How does a small helical protein cover a greasy patch that is ringed by charges? That is the problem posed by this site on a Flavobacteriales adenine methyltransferase, where aliphatic and aromatic side chains lie among lysines and acidic residues.

Target sequence: MAIHEAKGKSDEWYTPKYVFDALEIEFDLDVASPVQKTDVPCGDIITSNSLEKDWFGFVWMNPPWCSTKDKMGWIVKFVKHGKGIGLMPDSTSSEWWQYFANNCDALLFTNHRIKFIRPDGTKGDNPANGTTLFAISEKAVNALKKAEENGLGKLFYPVKK

Starting minibinder: MSRREELRRLAEAEEDAIIKILGEALAEAAAEEDLEEIIEAVKNKDIDALVQAFFREMRRRQQ

Backbone model:
Amino acid sequence: MAIHEAKGKSDEWYTPKYVFDALEIEFDLDVASPVQKTDVPCGDIITSNSLEKDWFGFVWMNPPWCSTKDKMGWIVKFVKHGKGIGLMPDSTSSEWWQYFANNCDALLFTNHRIKFIRPDGTKGDNPANGTTLFAISEKAVNALKKAEENGLGKLFYPVKK
Amino acid sequence: MSRREELRRLAEAEEDAIIKILGEALAEAAAEEDLEEIIEAVKNKDIDALVQAFFREMRRRQQ
Repeated sequence: MAIHEAKGKSDEWYTPKYVFDALEIEFDLDVASPVQKTDVPCGDIITSNSLEKDWFGFVWMNPPWCSTKDKMGWIVKFVKHGKGIGLMPDSTSSEWWQYFANNCDALLFTNHRIKFIRPDGTKGDNPANGTTLFAISEKAVNALKKAEENGLGKLFYPVKK
Repeated sequence: MSRREELRRLAEAEEDAIIKILGEALAEAAAEEDLEEIIEAVKNKDIDALVQAFFREMRRRQQ
């Protein structure tokens, strides 16, 4: 099975540009781009086999919707990498979500359900879940602060003890 | 060789990316009492067991 296979037609869904406009930041690497060209303001992309490849620089991670096992692979690699912003569906009572929250520096809950962009450029339907941005490193935390100022959502800091 | 070093070496040799990622991180973070179970999970390619080891570590830190 090819690694780009996802539920329905959503393996190529894009984060809309206004999210990146609110963050006011550039990334070095998009670790989970569904296509070669992306609206993520980044220098490089990984389109396949990302967990097997080296990550570098300040990363954007919007992984495909996947099982808890796959999510933990993405999350643990992101936490070890230690500098970037991750976007995950809201599942606040799930152990994988709690693990991510306990290992990041800041969270931003988006104030709406983002309509992700289909490959043909049209907006998708209302998603089943809201989303959270997870930040690790000072650069990422500052981007979430800017996003809150720009109205993308509400910023929280996890207790680190 | 210690159990922690054994786990680290087993995980570094793993071809499955998820097992490698989880195993290497557990080699750094897991409590000593869990290492034998985690080593067995890596040998058996048991991703579920590795994930449960992470959740158990998280629960310990919340105590």

The binder meets the target with its second helix (including positions 17 to 25) and its fourth (including 47 to 59). Each variant mutates the template, the best binder design so far. All structures and binding changes here come from computational prediction, and none is measured.

What does Ile18Val do in the second helix, where isoleucine rests against the target's Asp70? It is computed to be unfavorable. Valine only grazes target Leu51, Lys69 and Asp70, and contacts shift elsewhere, with binder Val51 leaving target Met72. The shorter side chain probably lacks the necessary reach.

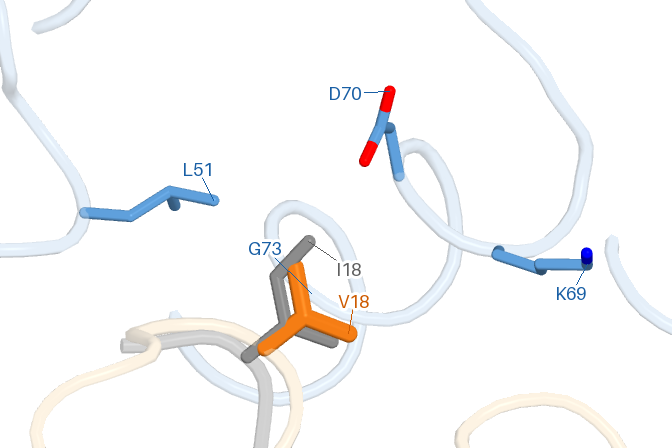
Ile18Val near target Leu51, Lys69 and Asp70, with the old side chain gray, the new one orange and target residues blue. In every panel, a dashed line is a polar contact in that particular model; the description keeps to bonds found in a majority of the models.

How does Ile21Leu fare, given that isoleucine nestles against target Leu51, Val76 and Lys77? The swap is computed to be strongly unfavorable, and the binder can no longer be placed reliably. The two residues are isomers, so shape seems to matter here beyond greasiness.

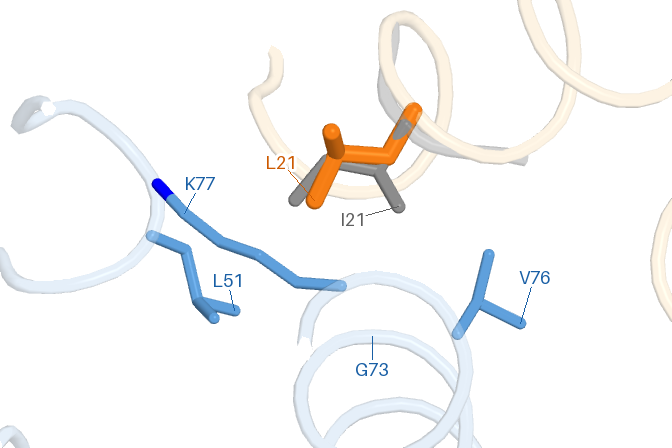
Ile21Leu beside target Leu51, Val76 and Lys77.

What about Ala17Asp, at an alanine touching target Leu51 and Glu52? This is computed to be very unfavorable. Aspartate keeps both neighbors but brings its negative charge close to that of Glu52, making repulsion the likely cause.

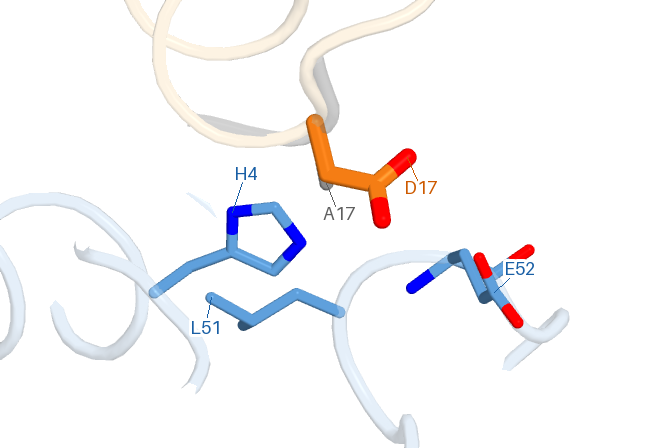
Ala17Asp with target His4, Leu51 and Glu52.

And Ala17Pro, at that same contact with target Leu51 and Glu52? It is computed to be about neutral, and alanine stays. Proline touches the same pair, perhaps because it too is compact and uncharged.

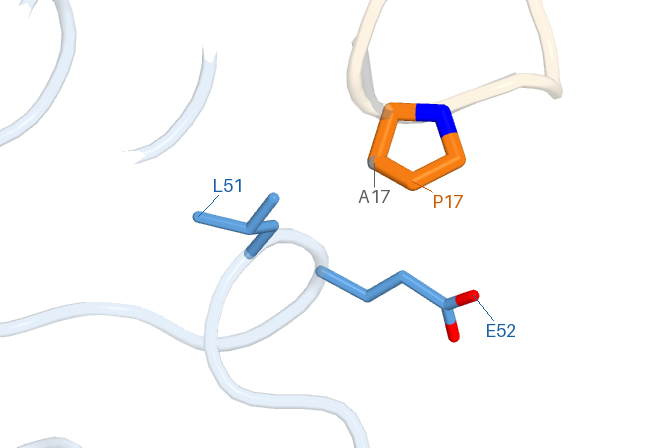
Ala17Pro next to target Leu51 and Glu52.

In the fourth helix, what follows from Val51Met, where valine leans on target Met72? Computed binding is essentially unchanged, so the template keeps valine. Methionine lies against target Thr68 and Lys69 instead, while binder Ala17 and Asp48 lose some packing. The gains and losses may cancel.

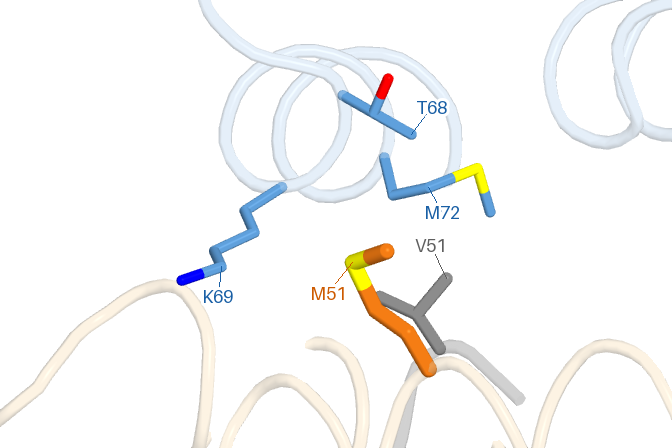
Val51Met among target Thr68, Lys69 and Met72.

What if Ile18Ser replaces the isoleucine beside target Asp70? The mutation is computed to be highly unfavorable, leaving no trustworthy bound arrangement. Together with the valine result, this suggests that the position needs nonpolar bulk.

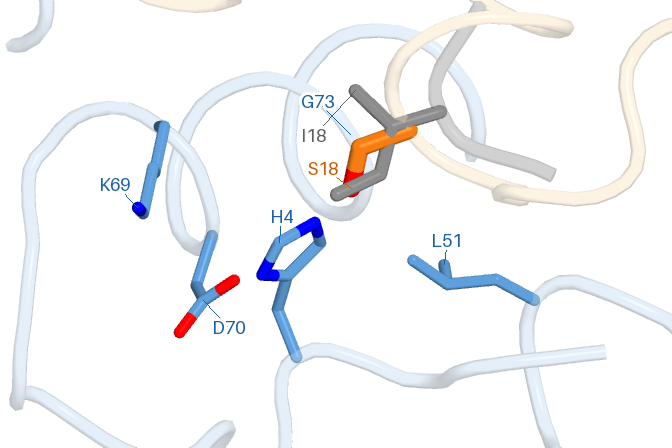
Ile18Ser near target Leu51, Asp70 and Gly73.

How does Phe55Val affect the fourth helix, whose ring contacts target Thr68, Met72, Glu95 and Trp96? The computed effect is severely unfavorable. The binder's placement becomes uncertain, plausibly because valine cannot span the space the ring fills.

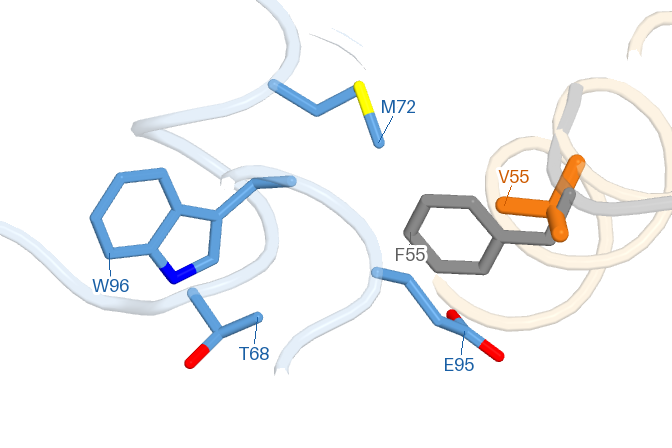
Phe55Val with target Thr68, Met72, Glu95 and Trp96.

Does Leu22Ile matter, when this second-helix leucine covers target Met72 and Val76? It is computed to make little difference and is not adopted. Isoleucine merely brushes Met72, and binder Met58 parts from target Gln98. A similar aliphatic residue appears tolerable despite looser packing.

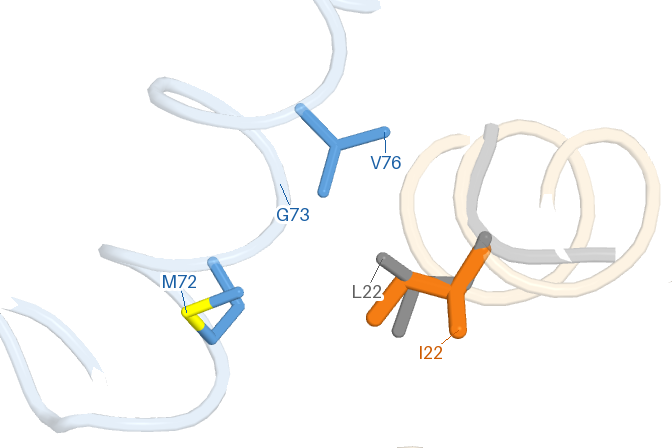
Leu22Ile facing target Met72, Gly73 and Val76.

What happens when Leu22Asp puts an acid in place of that leucine on target Met72 and Val76? This variant is computed to be strongly unfavorable, with no dependable model of the complex. Stripping water from a carboxylate against nonpolar side chains is probably too costly.

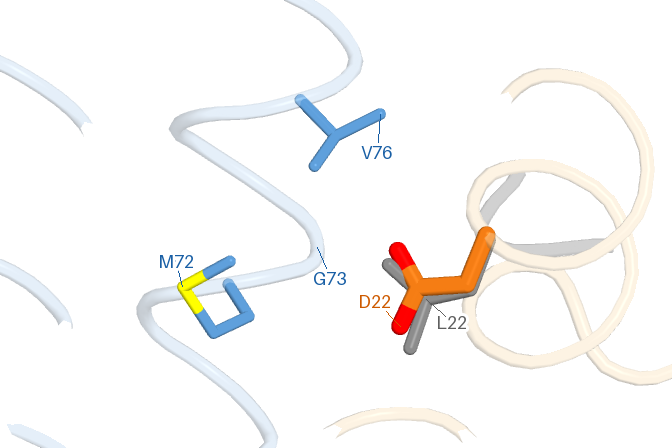
Leu22Asp, overlaid on the template's pose, by target Met72, Gly73 and Val76.

Where does Phe55Trp lead, enlarging the ring that meets target Thr68, Met72, Glu95 and Trp96? The change is computed to be very unfavorable. Of those partners tryptophan retains only Glu95, and binder Ile18 and Met58 lose contacts too. The larger ring likely cannot seat in the same space.

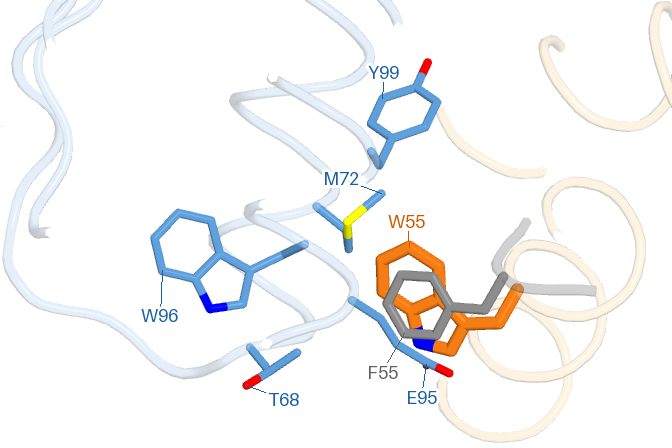
Phe55Trp among target Thr68, Met72, Glu95, Trp96 and Tyr99.

And Leu22Tyr, which trades the leucine on target Met72 and Val76 for an aromatic residue? It is computed to be highly unfavorable. No clear binding geometry emerges, though a bulky, polar-tipped ring may simply not fit where leucine and isoleucine do.

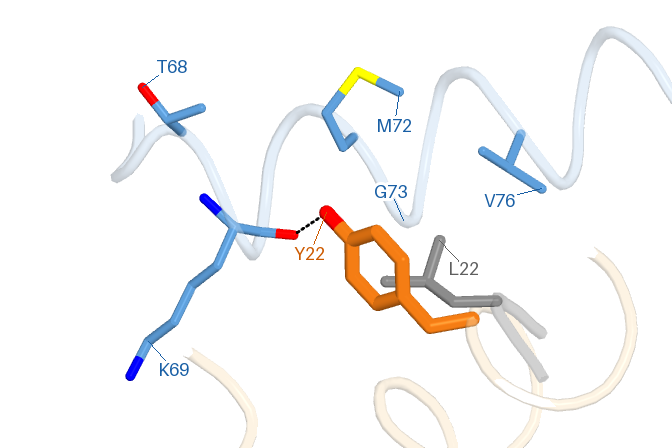
Leu22Tyr near target Lys69, Met72 and Val76.

What comes of Asp48Ser, at a fourth-helix aspartate that lies against target Lys69 and forms a salt bridge with it? This is computed to be favorable, and the variant becomes the template. Serine hydrogen-bonds to Lys69, and binder Ile18 now reaches target Leu51. Exposed salt bridges often contribute little, and a smaller partner may let the helices settle better.

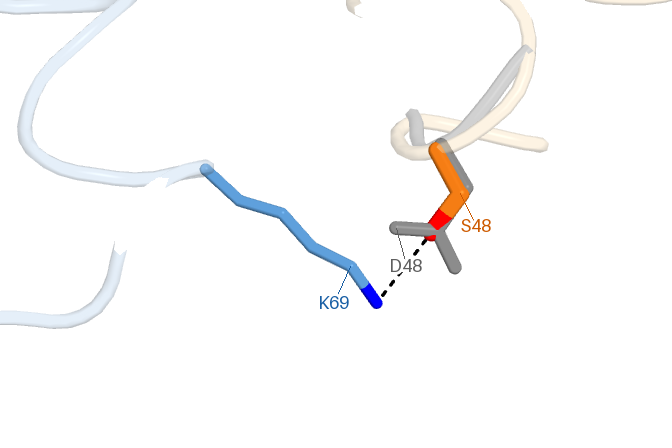
Asp48Ser beside target Lys69.

Does the charge reversal Glu6Arg register, at a first-helix position with no lasting target contact? It is computed to be roughly neutral and is left behind. Arginine finds no steady partner either, presumably being too far from the interface.

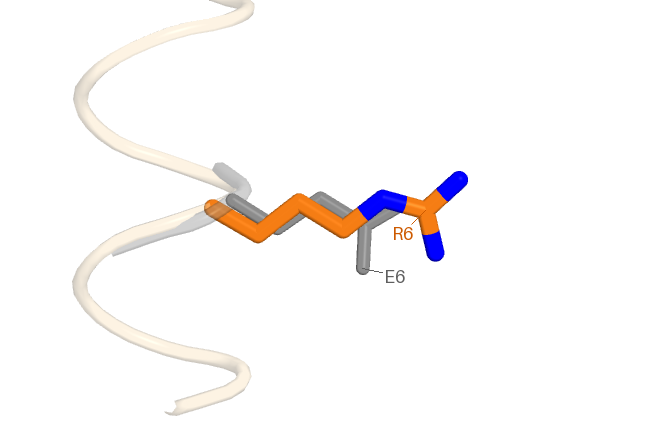
Glu6Arg, with no target residue near enough to draw.

With Ser48 in the binder, how does Ala17Pro behave at the contact with target Leu51 and Glu52? Now it is computed to be unfavorable. Proline keeps both neighbors, but binder Ile18 loses its new hold on Leu51. The earlier template lacked that contact, which may explain why the same mutation is neutral there.

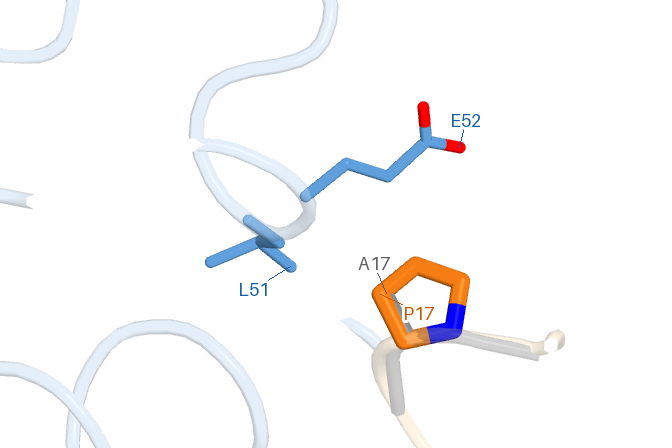
Ala17Pro in the Ser48 template, with target Leu51 and Glu52.

What does Phe55Leu do to the packing against target Thr68, Met72, Glu95 and Trp96? The result is computed to be strongly unfavorable. Leucine holds only Met72 and Glu95. In the binder's second helix, Leu22 loses its packing and Glu24 its salt bridge to target Lys80, suggesting that phenylalanine helps position the whole binder.

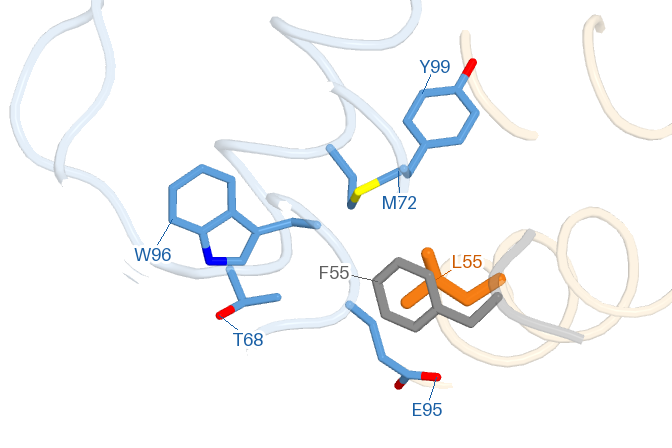
Phe55Leu facing target Thr68, Met72, Glu95 and Trp96.

How about Ala25Lys, at a second-helix alanine that only skims target Val76? It is computed to be very unfavorable. Lysine does pack against Val76, but binder Val51 shifts from target Met72 to Lys69, and binder Ile18 and Met58 lose contacts. A long, charged side chain may push the interface out of register.

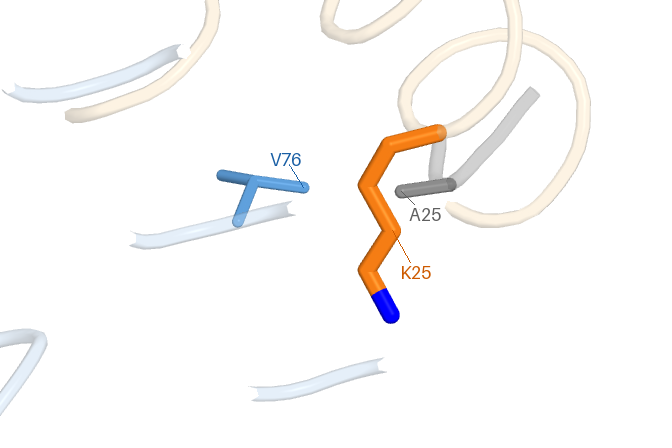
Ala25Lys next to target Val76.

Is it different with Ala25Glu, the opposite charge at that light contact with target Val76? This too is computed to be very unfavorable. Glutamate presses on Val76, while the bridge from binder Glu24 to target Lys80 disappears. Since both charges fare badly, size or charge burial is the likelier problem.

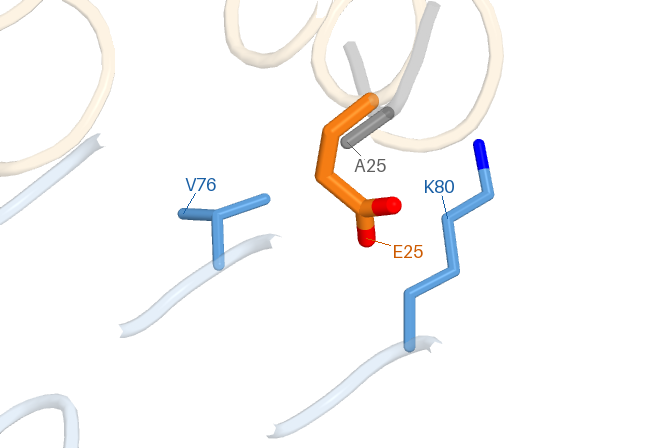
Ala25Glu with target Val76 and Lys80.

What is the effect of Phe54Ile, where a fourth-helix ring lies across target Met72, Val76 and Tyr99? The mutation is computed to be favorable and joins Ser48 in the template. Isoleucine keeps Met72 and Tyr99 but gives up Val76. The contacts do not explain the gain, although a smaller side chain might fit more easily.

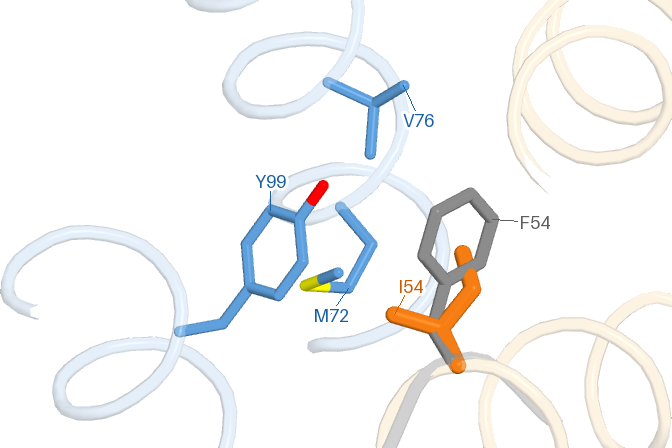
Phe54Ile beside target Met72, Val76 and Tyr99.

And Met58Ile, a helical turn along, where methionine stretches over target Glu95, Gln98 and Tyr99? It is computed to be highly unfavorable. Isoleucine reaches only Tyr99, so methionine's length and flexibility probably matter.

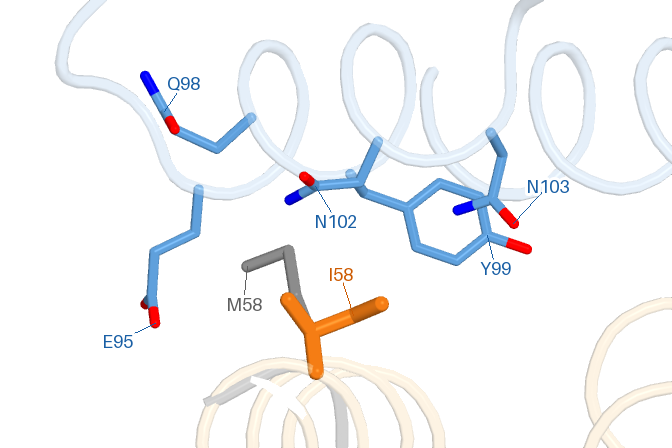
Met58Ile near target Glu95, Gln98 and Tyr99.

Which design comes out best overall? It is Asp48Ser/Phe54Ile, computed to be far more favorable than the start, with a confidently predicted interface.

Final sequence: MSRREELRRLAEAEEDAIIKILGEALAEAAAEEDLEEIIEAVKNKDISALVQAIFREMRRRQQ

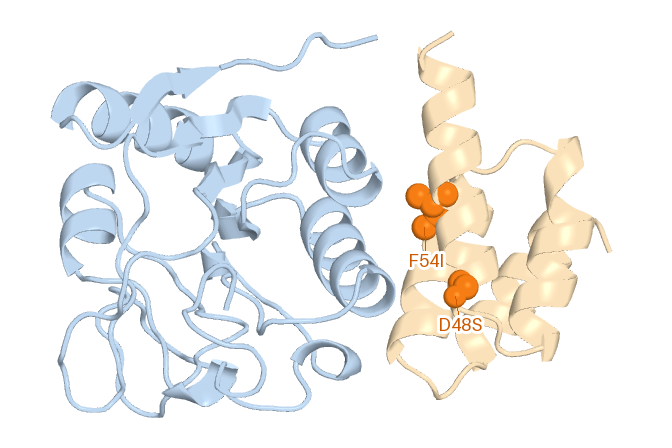
The final complex, with the target pale blue, the binder pale orange and the Asp48Ser/Phe54Ile side chains as orange spheres.

What, then, does this target want from a binder? The predictions favor a closely fitted nonpolar face over target Leu51, Met72, Val76, Trp96 and Tyr99. On the binder, that means isoleucine at 18 and 21, leucine or isoleucine at 22, valine or methionine at 51, isoleucine in preference to phenylalanine at 54, phenylalanine at 55 and methionine at 58, with small alanines at 17 and 25. At the rim, they favor serine over aspartate at 48, near target Lys69. Binder Glu24 and Arg59 form salt bridges with target Lys80 and Glu95, and binder Ile47 rests on Lys69, though no variant tests these positions.

The predictions argue against an acid at binder position 17 or 22, a long charged residue at 25, a larger ring at 55 or tyrosine at 22, and shorter side chains at 18, 55 or 58. They also counsel care with seemingly mild changes, such as leucine at 21 or, once Ser48 is present, proline at 17.